The starting design was a 64-residue minibinder of three helices, modelled against DNA-directed RNA polymerase subunit Rpo8 from Desulfurococcales. It sat with its third helix across the target's strands and their adjoining loops. All structures and outcomes described here were computed rather than measured.

The target sequence was: MELREGLIRDSGLVEKIEKSRIPKVLLISFRGNVVNVKMDLLRDLLVFNEGDKVEFVLSREMPQYVEGRDFLGWGYVVSKKRESVKSNAGEVAEVDKLLVSLWGYLFVIESKEKISDLFEVMDKVYVKISKEGS

The starting binder sequence was: NDEEFEKALAEVIKIYEENYPDEDEEEEKKIIEKHKEEAKKIFYMFPEEVRFGILKTLIFYYLR

In silico complex, binder last:
Amino acid sequence: MELREGLIRDSGLVEKIEKSRIPKVLLISFRGNVVNVKMDLLRDLLVFNEGDKVEFVLSREMPQYVEGRDFLGWGYVVSKKRESVKSNAGEVAEVDKLLVSLWGYLFVIESKEKISDLFEVMDKVYVKISKEGS
Amino acid sequence: NDEEFEKALAEVIKIYEENYPDEDEEEEKKIIEKHKEEAKKIFYMFPEEVRFGILKTLIFYYLR
Repeated sequence: MELREGLIRDSGLVEKIEKSRIPKVLLISFRGNVVNVKMDLLRDLLVFNEGDKVEFVLSREMPQYVEGRDFLGWGYVVSKKRESVKSNAGEVAEVDKLLVSLWGYLFVIESKEKISDLFEVMDKVYVKISKEGS
Repeated sequence: NDEEFEKALAEVIKIYEENYPDEDEEEEKKIIEKHKEEAKKIFYMFPEEVRFGILKTLIFYYLR
């Protein structure tokens, strides 16, 4: 796990892969150590399965990747926001959200860490998802 | 230019409704109207070639 200016690197599980009503588009939930990511992805670009351990990278710099095994795409940070969230017990916690668009495909990255401080709206960013143990 | 935005918005709404035909269209319109000015501002911040994708991302996020 690494969080720094222009970089989020986290490991976790592909928690859920669901069919959407949009043909060939899957809805994917990733649960990491630090971030949770919900994403839309074309089925043909999928390189992992439900339950797989993967690394998720959001970076201004183009990361190293393995062609044919890793997912690599690029897009823009569209929105960033810090929200207060109230639990059933009345506790208030802050959650940071980054919205990233890969040519119209939605990536929502959220964390209790201050990840919105790491990027700016209109940043060009790369998204890499790679299987661990591959 | 509001005309570019309105054309793009109409197309995005059409795509959303084709993909989610069981959704409440009145609630859809309320949510879109609530966020319309913000969406328009963001839309014009980006280069023309990516504007449609940016708007689609925003609208789908607001509606989900």

Along the binder's third helix, Val50 lay against target Tyr76 and Trp103, Gly53 and Thr57 hydrogen-bonded to target Ser101, and Tyr61 covered target Leu99, Leu106 and Val108. Binder Met45 and Phe46 met the target around Met122, while binder residues 19 to 22 touched the target loop bearing Arg21 and Ile22. Each candidate was made from the best design so far, termed the parent sequence, and compared with it. All changes were to the binder.

The first candidate, Lys41→Arg, was predicted to be neutral and was not retained. This second-helix position kept its positive charge, and neither side chain made a lasting contact with the target.

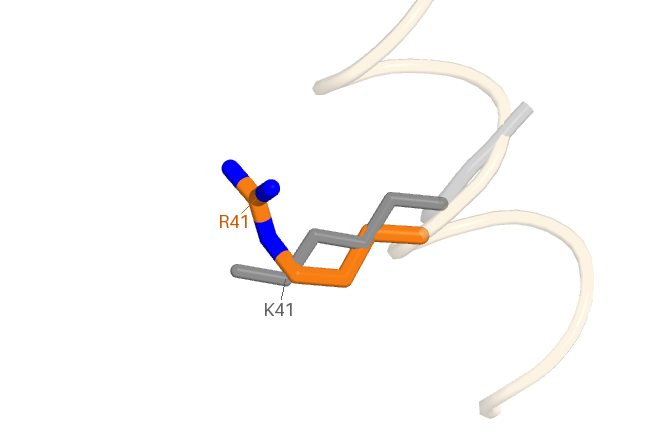
Lys41→Arg is shown with no target residue near enough to draw; in the close-ups, old side chains are gray, new ones orange and target residues blue. These views use one predicted model apiece and draw its polar contacts as dashes; the discussion ignores those that don't recur across predictions.

Tyr20→Met, in the loop after the first helix, made no appreciable difference to predicted binding. Methionine preserved the contact with target Arg21 and also reached Ile22, while binder Glu23 gained a salt bridge to Arg21. These additions brought no net advantage, and the parent sequence stood.

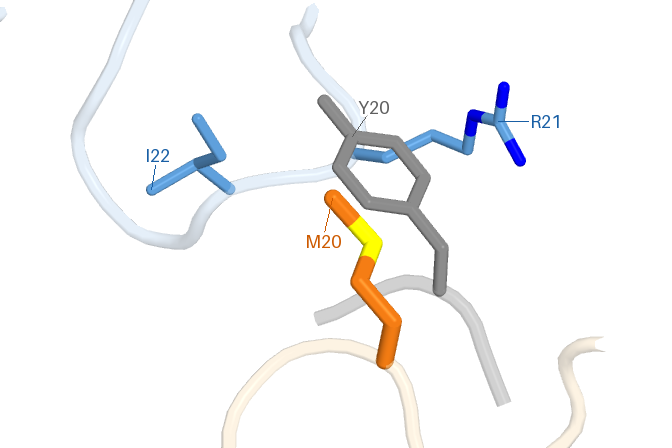
Tyr20→Met is shown beside target Arg21 and Ile22.

Val50→Pro and Phe60→Tyr, both in the third helix, were together predicted to be strongly beneficial and were carried forward. Proline, like valine, rested on target Tyr76 and Trp103, and Tyr60 settled against target Ile22, which phenylalanine had only grazed. Binder Met45 and Phe46 gained contacts with target Val121 and Val78, respectively, although binder Leu58 loosened from Val78 and Thr57 lost its hydrogen bond to the target Gly104 backbone. Proline may have steadied the start of the helix, or tyrosine may have improved the packing, but their contributions could not be separated.

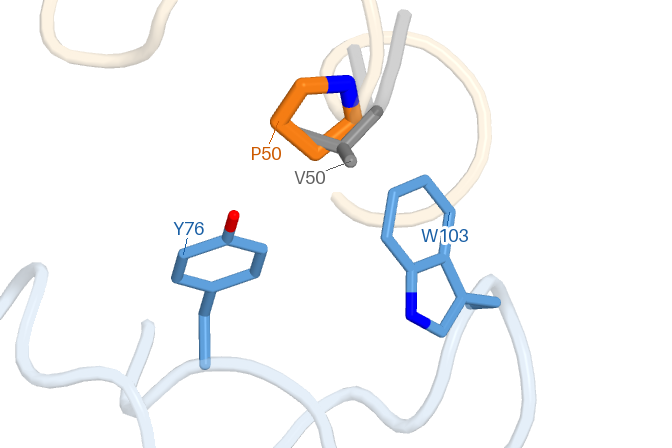
Val50→Pro is shown with target Tyr76 and Trp103.

Combining Met45→Glu with Phe46→Met, where the second helix runs into a loop, was computed to be highly unfavorable. The original pair had covered target Tyr76, Val78, Val121 and Met122, whereas the candidate could not be placed reliably. A new charge and a missing ring could each have suited this hydrophobic patch poorly.

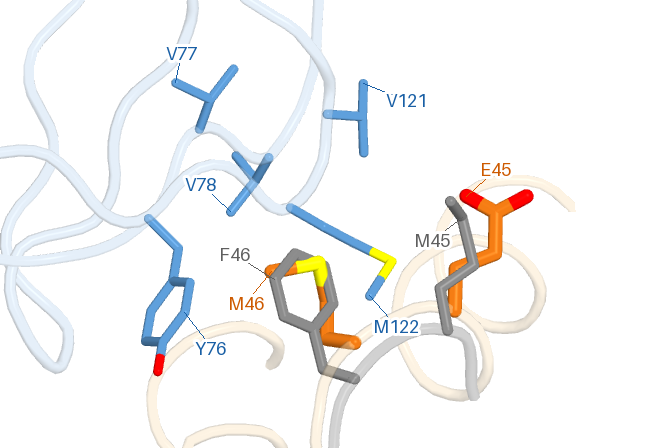
Met45→Glu and Phe46→Met are shown with target Tyr76, Val77, Val78, Val121 and Met122.

Phe46→Tyr was predicted to destabilize the complex severely. The ring still met target Tyr76 and Met122, hydrogen bonds formed to the backbone of Val77 and Met122, and binder Ile54 reached Tyr76. However, the ring lost contact with target Val78, and the new bonds may not have repaid the cost of burying a hydroxyl group.

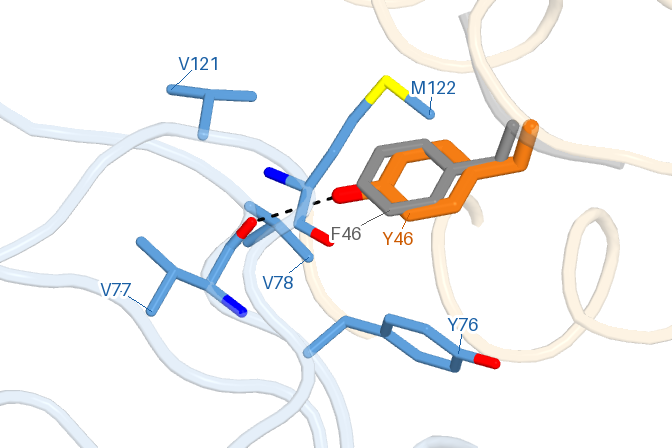
Phe46→Tyr is shown among target Tyr76, Val77, Val78, Val121 and Met122.

For Asn19→Tyr, in the first helix, the predicted effect was positive, and this candidate became the parent sequence. Asparagine had touched target Ile22, whereas tyrosine spanned both Ile22 and Pro23. Aromatic rings often pack well against proline, which plausibly accounted for the gain.

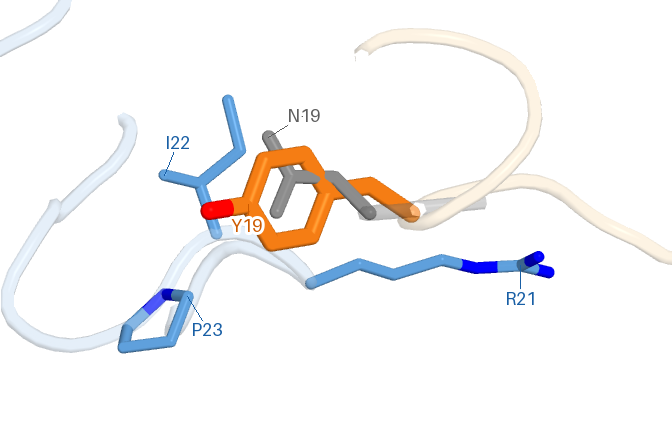
Asn19→Tyr is shown beside target Arg21, Ile22 and Pro23.

The candidate bearing Ile42→Phe in the second helix was far less likely to bind, by the model. Isoleucine had only brushed target Val78, yet with phenylalanine no dependable binding arrangement emerged. The position may have mattered more for packing within the binder than for direct contact.

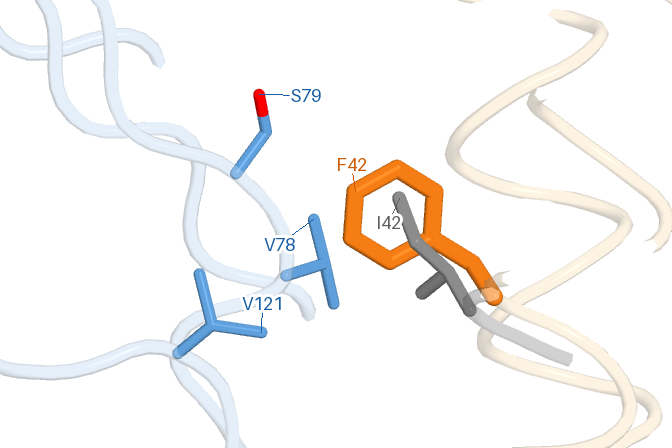
Ile42→Phe is shown near target Val78, Ser79 and Val121.

Glu28→Arg, also in the second helix, was computed to be favorable and joined the parent sequence. Neither residue engaged the target consistently, so the contacts did not explain the result. Reversing the charge might have affected longer-range electrostatics or the binder's own stability.

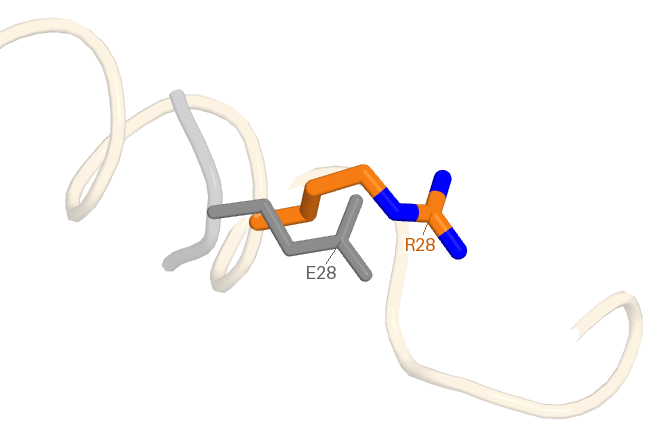
Glu28→Arg is shown with no target residue close enough to appear.

Leu58→Ile with Tyr61→Lys, in the third helix, was predicted to be strongly deleterious. Leu58 had lightly touched target Val78 and Leu99, while Tyr61 had lain across Leu99, Leu106 and Val108 and hydrogen-bonded to target Lys97. No reliable pose remained. Replacing a ring with a positive charge near Lys97 was a plausible cause, although the branched isoleucine could also have contributed.

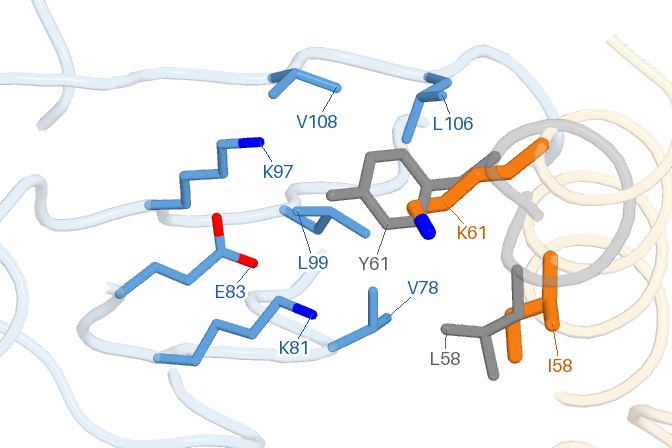
Leu58→Ile and Tyr61→Lys are shown with target residues including Val78, Lys97, Leu99, Leu106 and Val108.

Pairing Tyr20→Glu with Ile42→Ser had a large negative predicted effect. Glu20 kept the contact with target Arg21 and added a salt bridge, and Ser42 still skimmed target Val78. The binder shifted, however, and its Asp22, Met45 and Phe46 lost their respective interactions with target Arg21, Val121 and Val78. The new salt bridge thus only replaced an old one, while hydrophobic packing diminished.

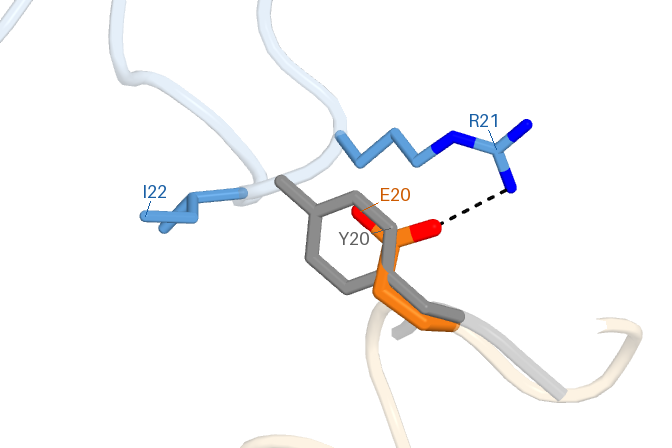
Tyr20→Glu is shown with target Arg21 and Ile22.

The reversion Tyr19→Asn was predicted to destabilize the complex markedly. Asparagine touched target Pro23 but not Ile22, and a new contact between binder Arg64 and target Leu106 did not compensate. This supported the inference that a ring spanning both loop residues was valuable, and Tyr19 stayed.

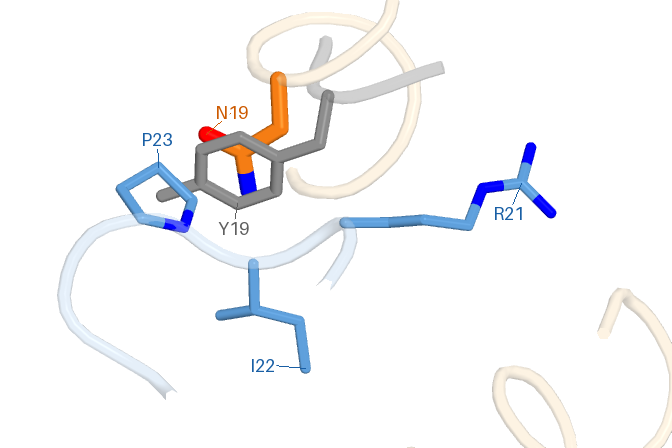
Tyr19→Asn is shown against target Arg21, Ile22 and Pro23.

Gly53→Arg, in the third helix, was computed to be about neutral and was not adopted. Glycine's backbone hydrogen bond to target Ser101 gave way to packing against Trp103 and Gly104. Binder Glu38 gained a salt bridge to target Lys81 and binder Ile54 reached target Tyr76, but Pro50 parted from target Trp103. The gains and losses apparently cancelled.

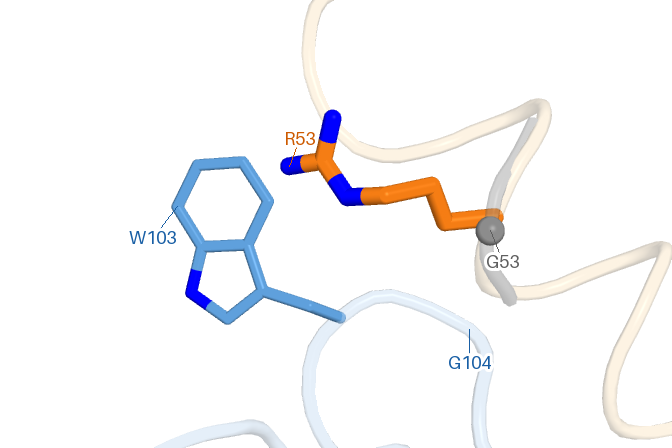
Gly53→Arg is shown beside target Trp103 and Gly104.

With Tyr20→Phe, the design was less likely to bind, by the model. Phenylalanine kept target Arg21 and added Ile22, binder Glu23 paired with Arg21, and binder Tyr60 reached target Asp40 and Leu106. Meanwhile, binder Tyr61 lost its hydrogen bond to target Lys97, and binder Arg64 its salt bridge to Asp40. These polar losses may have outweighed the gains.

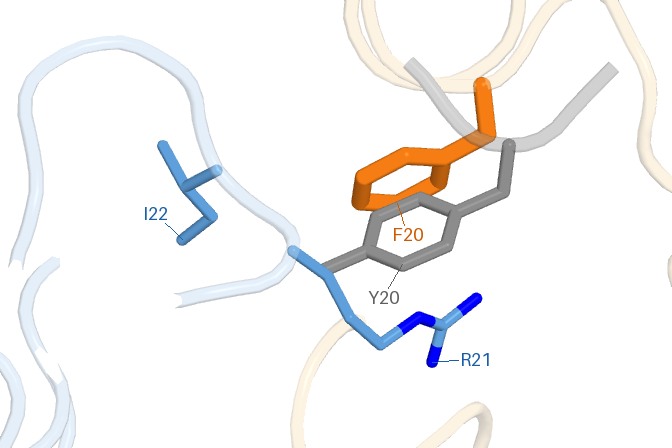
Tyr20→Phe is shown next to target Arg21 and Ile22.

Ile42→Leu and Phe46→Leu were jointly predicted to be very deleterious. In the parent sequence, Ile42 bordered target Val78 and Phe46 nestled among Tyr76, Val78, Val121 and Met122, but the candidate found no convincing placement. Hydrophobicity alone seemed insufficient at one or both positions.

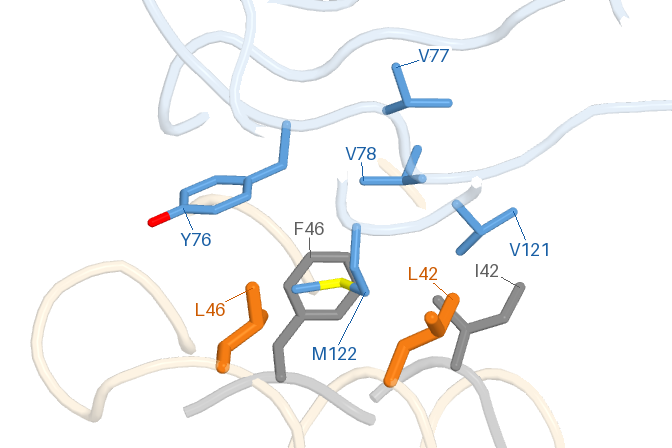
Ile42→Leu and Phe46→Leu are shown with target Tyr76, Val77, Val78, Val121 and Met122.

Leu58→Met was computed to be strongly unfavorable. Methionine pressed against target Val78 and Leu99, which leucine had scarcely reached. Binder Tyr20 and Glu23 gained polar interactions with target Arg21, as did binder Tyr60 with target Ser20. Yet binder Gly53 lost its bond to target Ser101, and binder Asp22 and Arg64 lost their salt bridges. The longer side chain may have disturbed the seating of the helix.

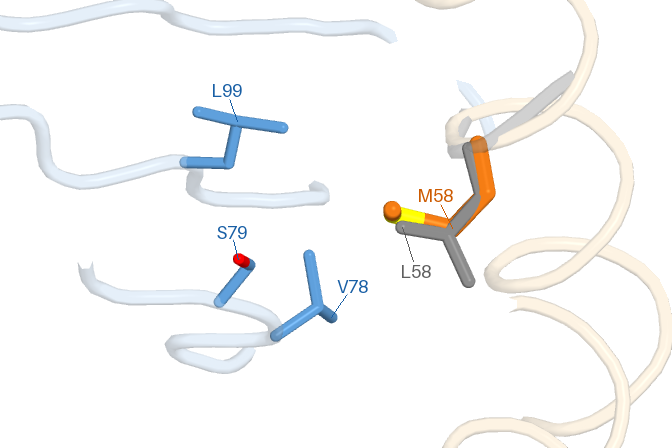
Leu58→Met is shown near target Val78, Ser79 and Leu99.

For Phe46→Ile with Glu49→Val, both in the loop before the third helix, the predicted effect was sharply negative. Phe46 had occupied the hydrophobic patch and Glu49 had leaned on target Trp103, but the new pose was too uncertain to interpret. Loss of the ring was a likely contributor, though this candidate did not isolate it.

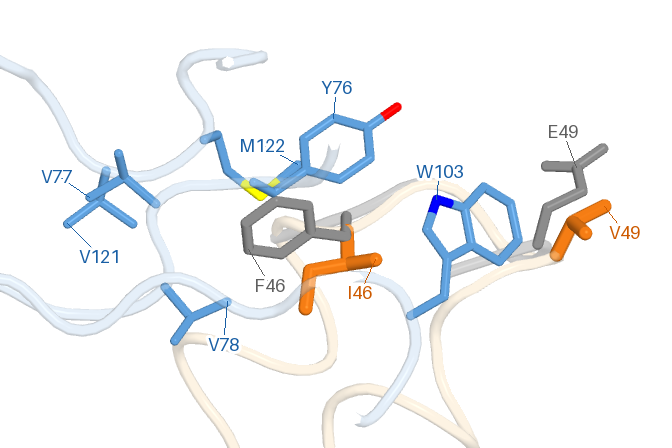
Phe46→Ile and Glu49→Val are shown with target residues including Tyr76, Val78, Trp103 and Met122.

On its own, Ile42→Ser was predicted to destabilize the complex greatly. The binder could no longer be positioned with confidence, which isoleucine's marginal contact with target Val78 did not explain. Since both a larger aromatic residue and a smaller polar one fared badly, isoleucine's particular shape may have supported the binding surface.

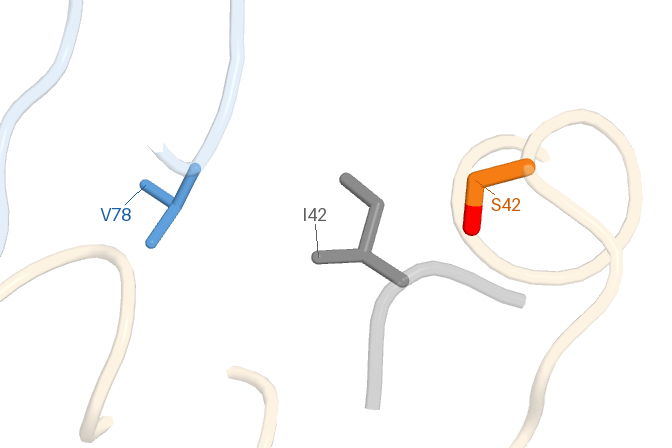
Ile42→Ser is shown near target Val78, with the variant laid onto the pose of the parent sequence.

Phe46→Thr left the design much less likely to bind, by the model. No trustworthy pose was obtained, presumably because the small, polar threonine could not reproduce the ring's fit against target Tyr76, Val78, Val121 and Met122.

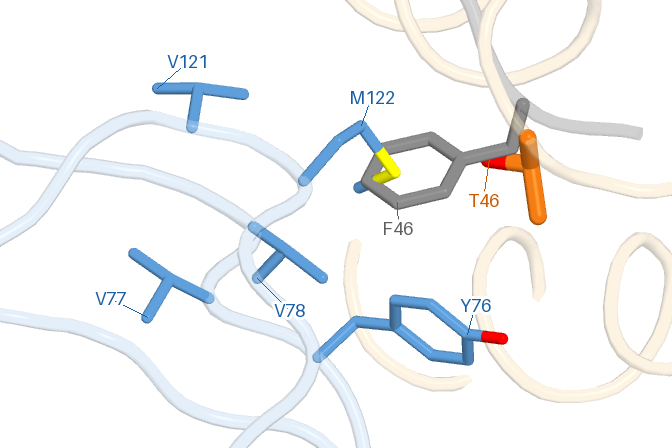
Phe46→Thr is shown among target Tyr76, Val77, Val78, Val121 and Met122.

Glu49→Trp together with Pro50→Ile was predicted to be deleterious. Tryptophan touched target Trp103, as glutamate had, but Ile50 lost that residue and retained only target Tyr76. The hydrogen bond from binder Gly53 to target Ser101 also disappeared, suggesting that one or both changes had unsettled the start of the third helix.

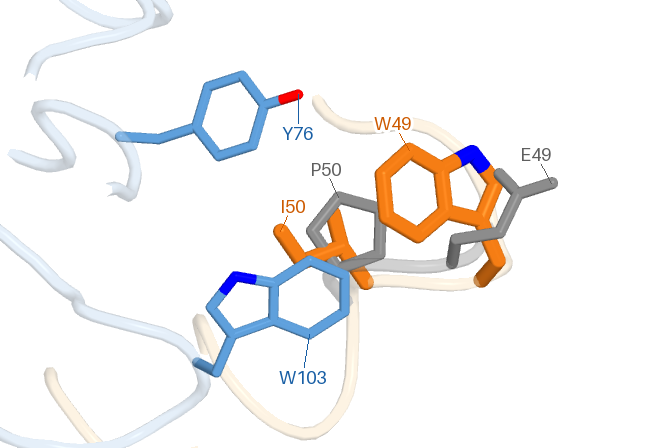
Glu49→Trp and Pro50→Ile are shown with target Tyr76 and Trp103.

The best design overall carried Asn19→Tyr, Glu28→Arg, Val50→Pro and Phe60→Tyr. Its interface was modelled with confidence and computed to be far more favorable than that of the starting design.

Its sequence was: NDEEFEKALAEVIKIYEEYYPDEDEEERKKIIEKHKEEAKKIFYMFPEEPRFGILKTLIYYYLR

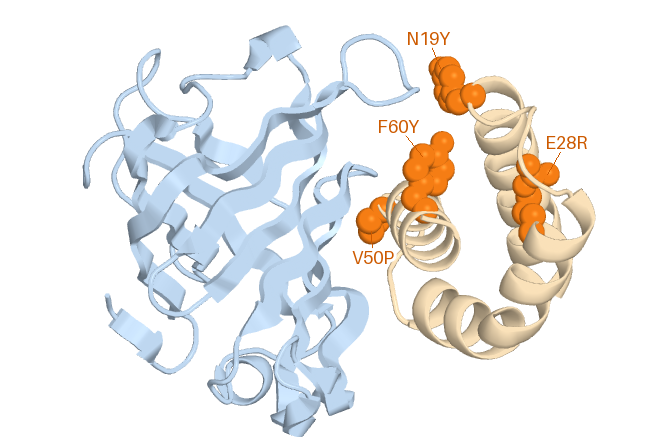
The whole final complex is shown with the target in pale blue, the binder in pale orange and the side chains that differ from the start as orange spheres.

Taken together, the predictions favored a binder that laid well-fitted rings on the target's hydrophobic surfaces. The clearest preferences were phenylalanine at position 46, beside Met45, for target Tyr76, Val78, Val121 and Met122, and tyrosine at position 19 for target Ile22 and Pro23. In the third helix they favored Pro50 and Tyr60, tested as a pair, with Tyr61 retained over target Leu99, Leu106 and Val108. The preferred pose also kept hydrogen bonds from binder Gly53 and Thr57 to target Ser101, and salt bridges from binder Asp22 and Arg64 to target Arg21 and Asp40. Binder Ile42, Leu58 and Arg28 were preferred despite little or no direct contact. The predictions argued against replacing Phe46, even with tyrosine, against enlarging or shrinking residue 42, and against lengthening residue 58, and they gave no advantage to new packing that cost the established bonds to target Ser101 or Asp40.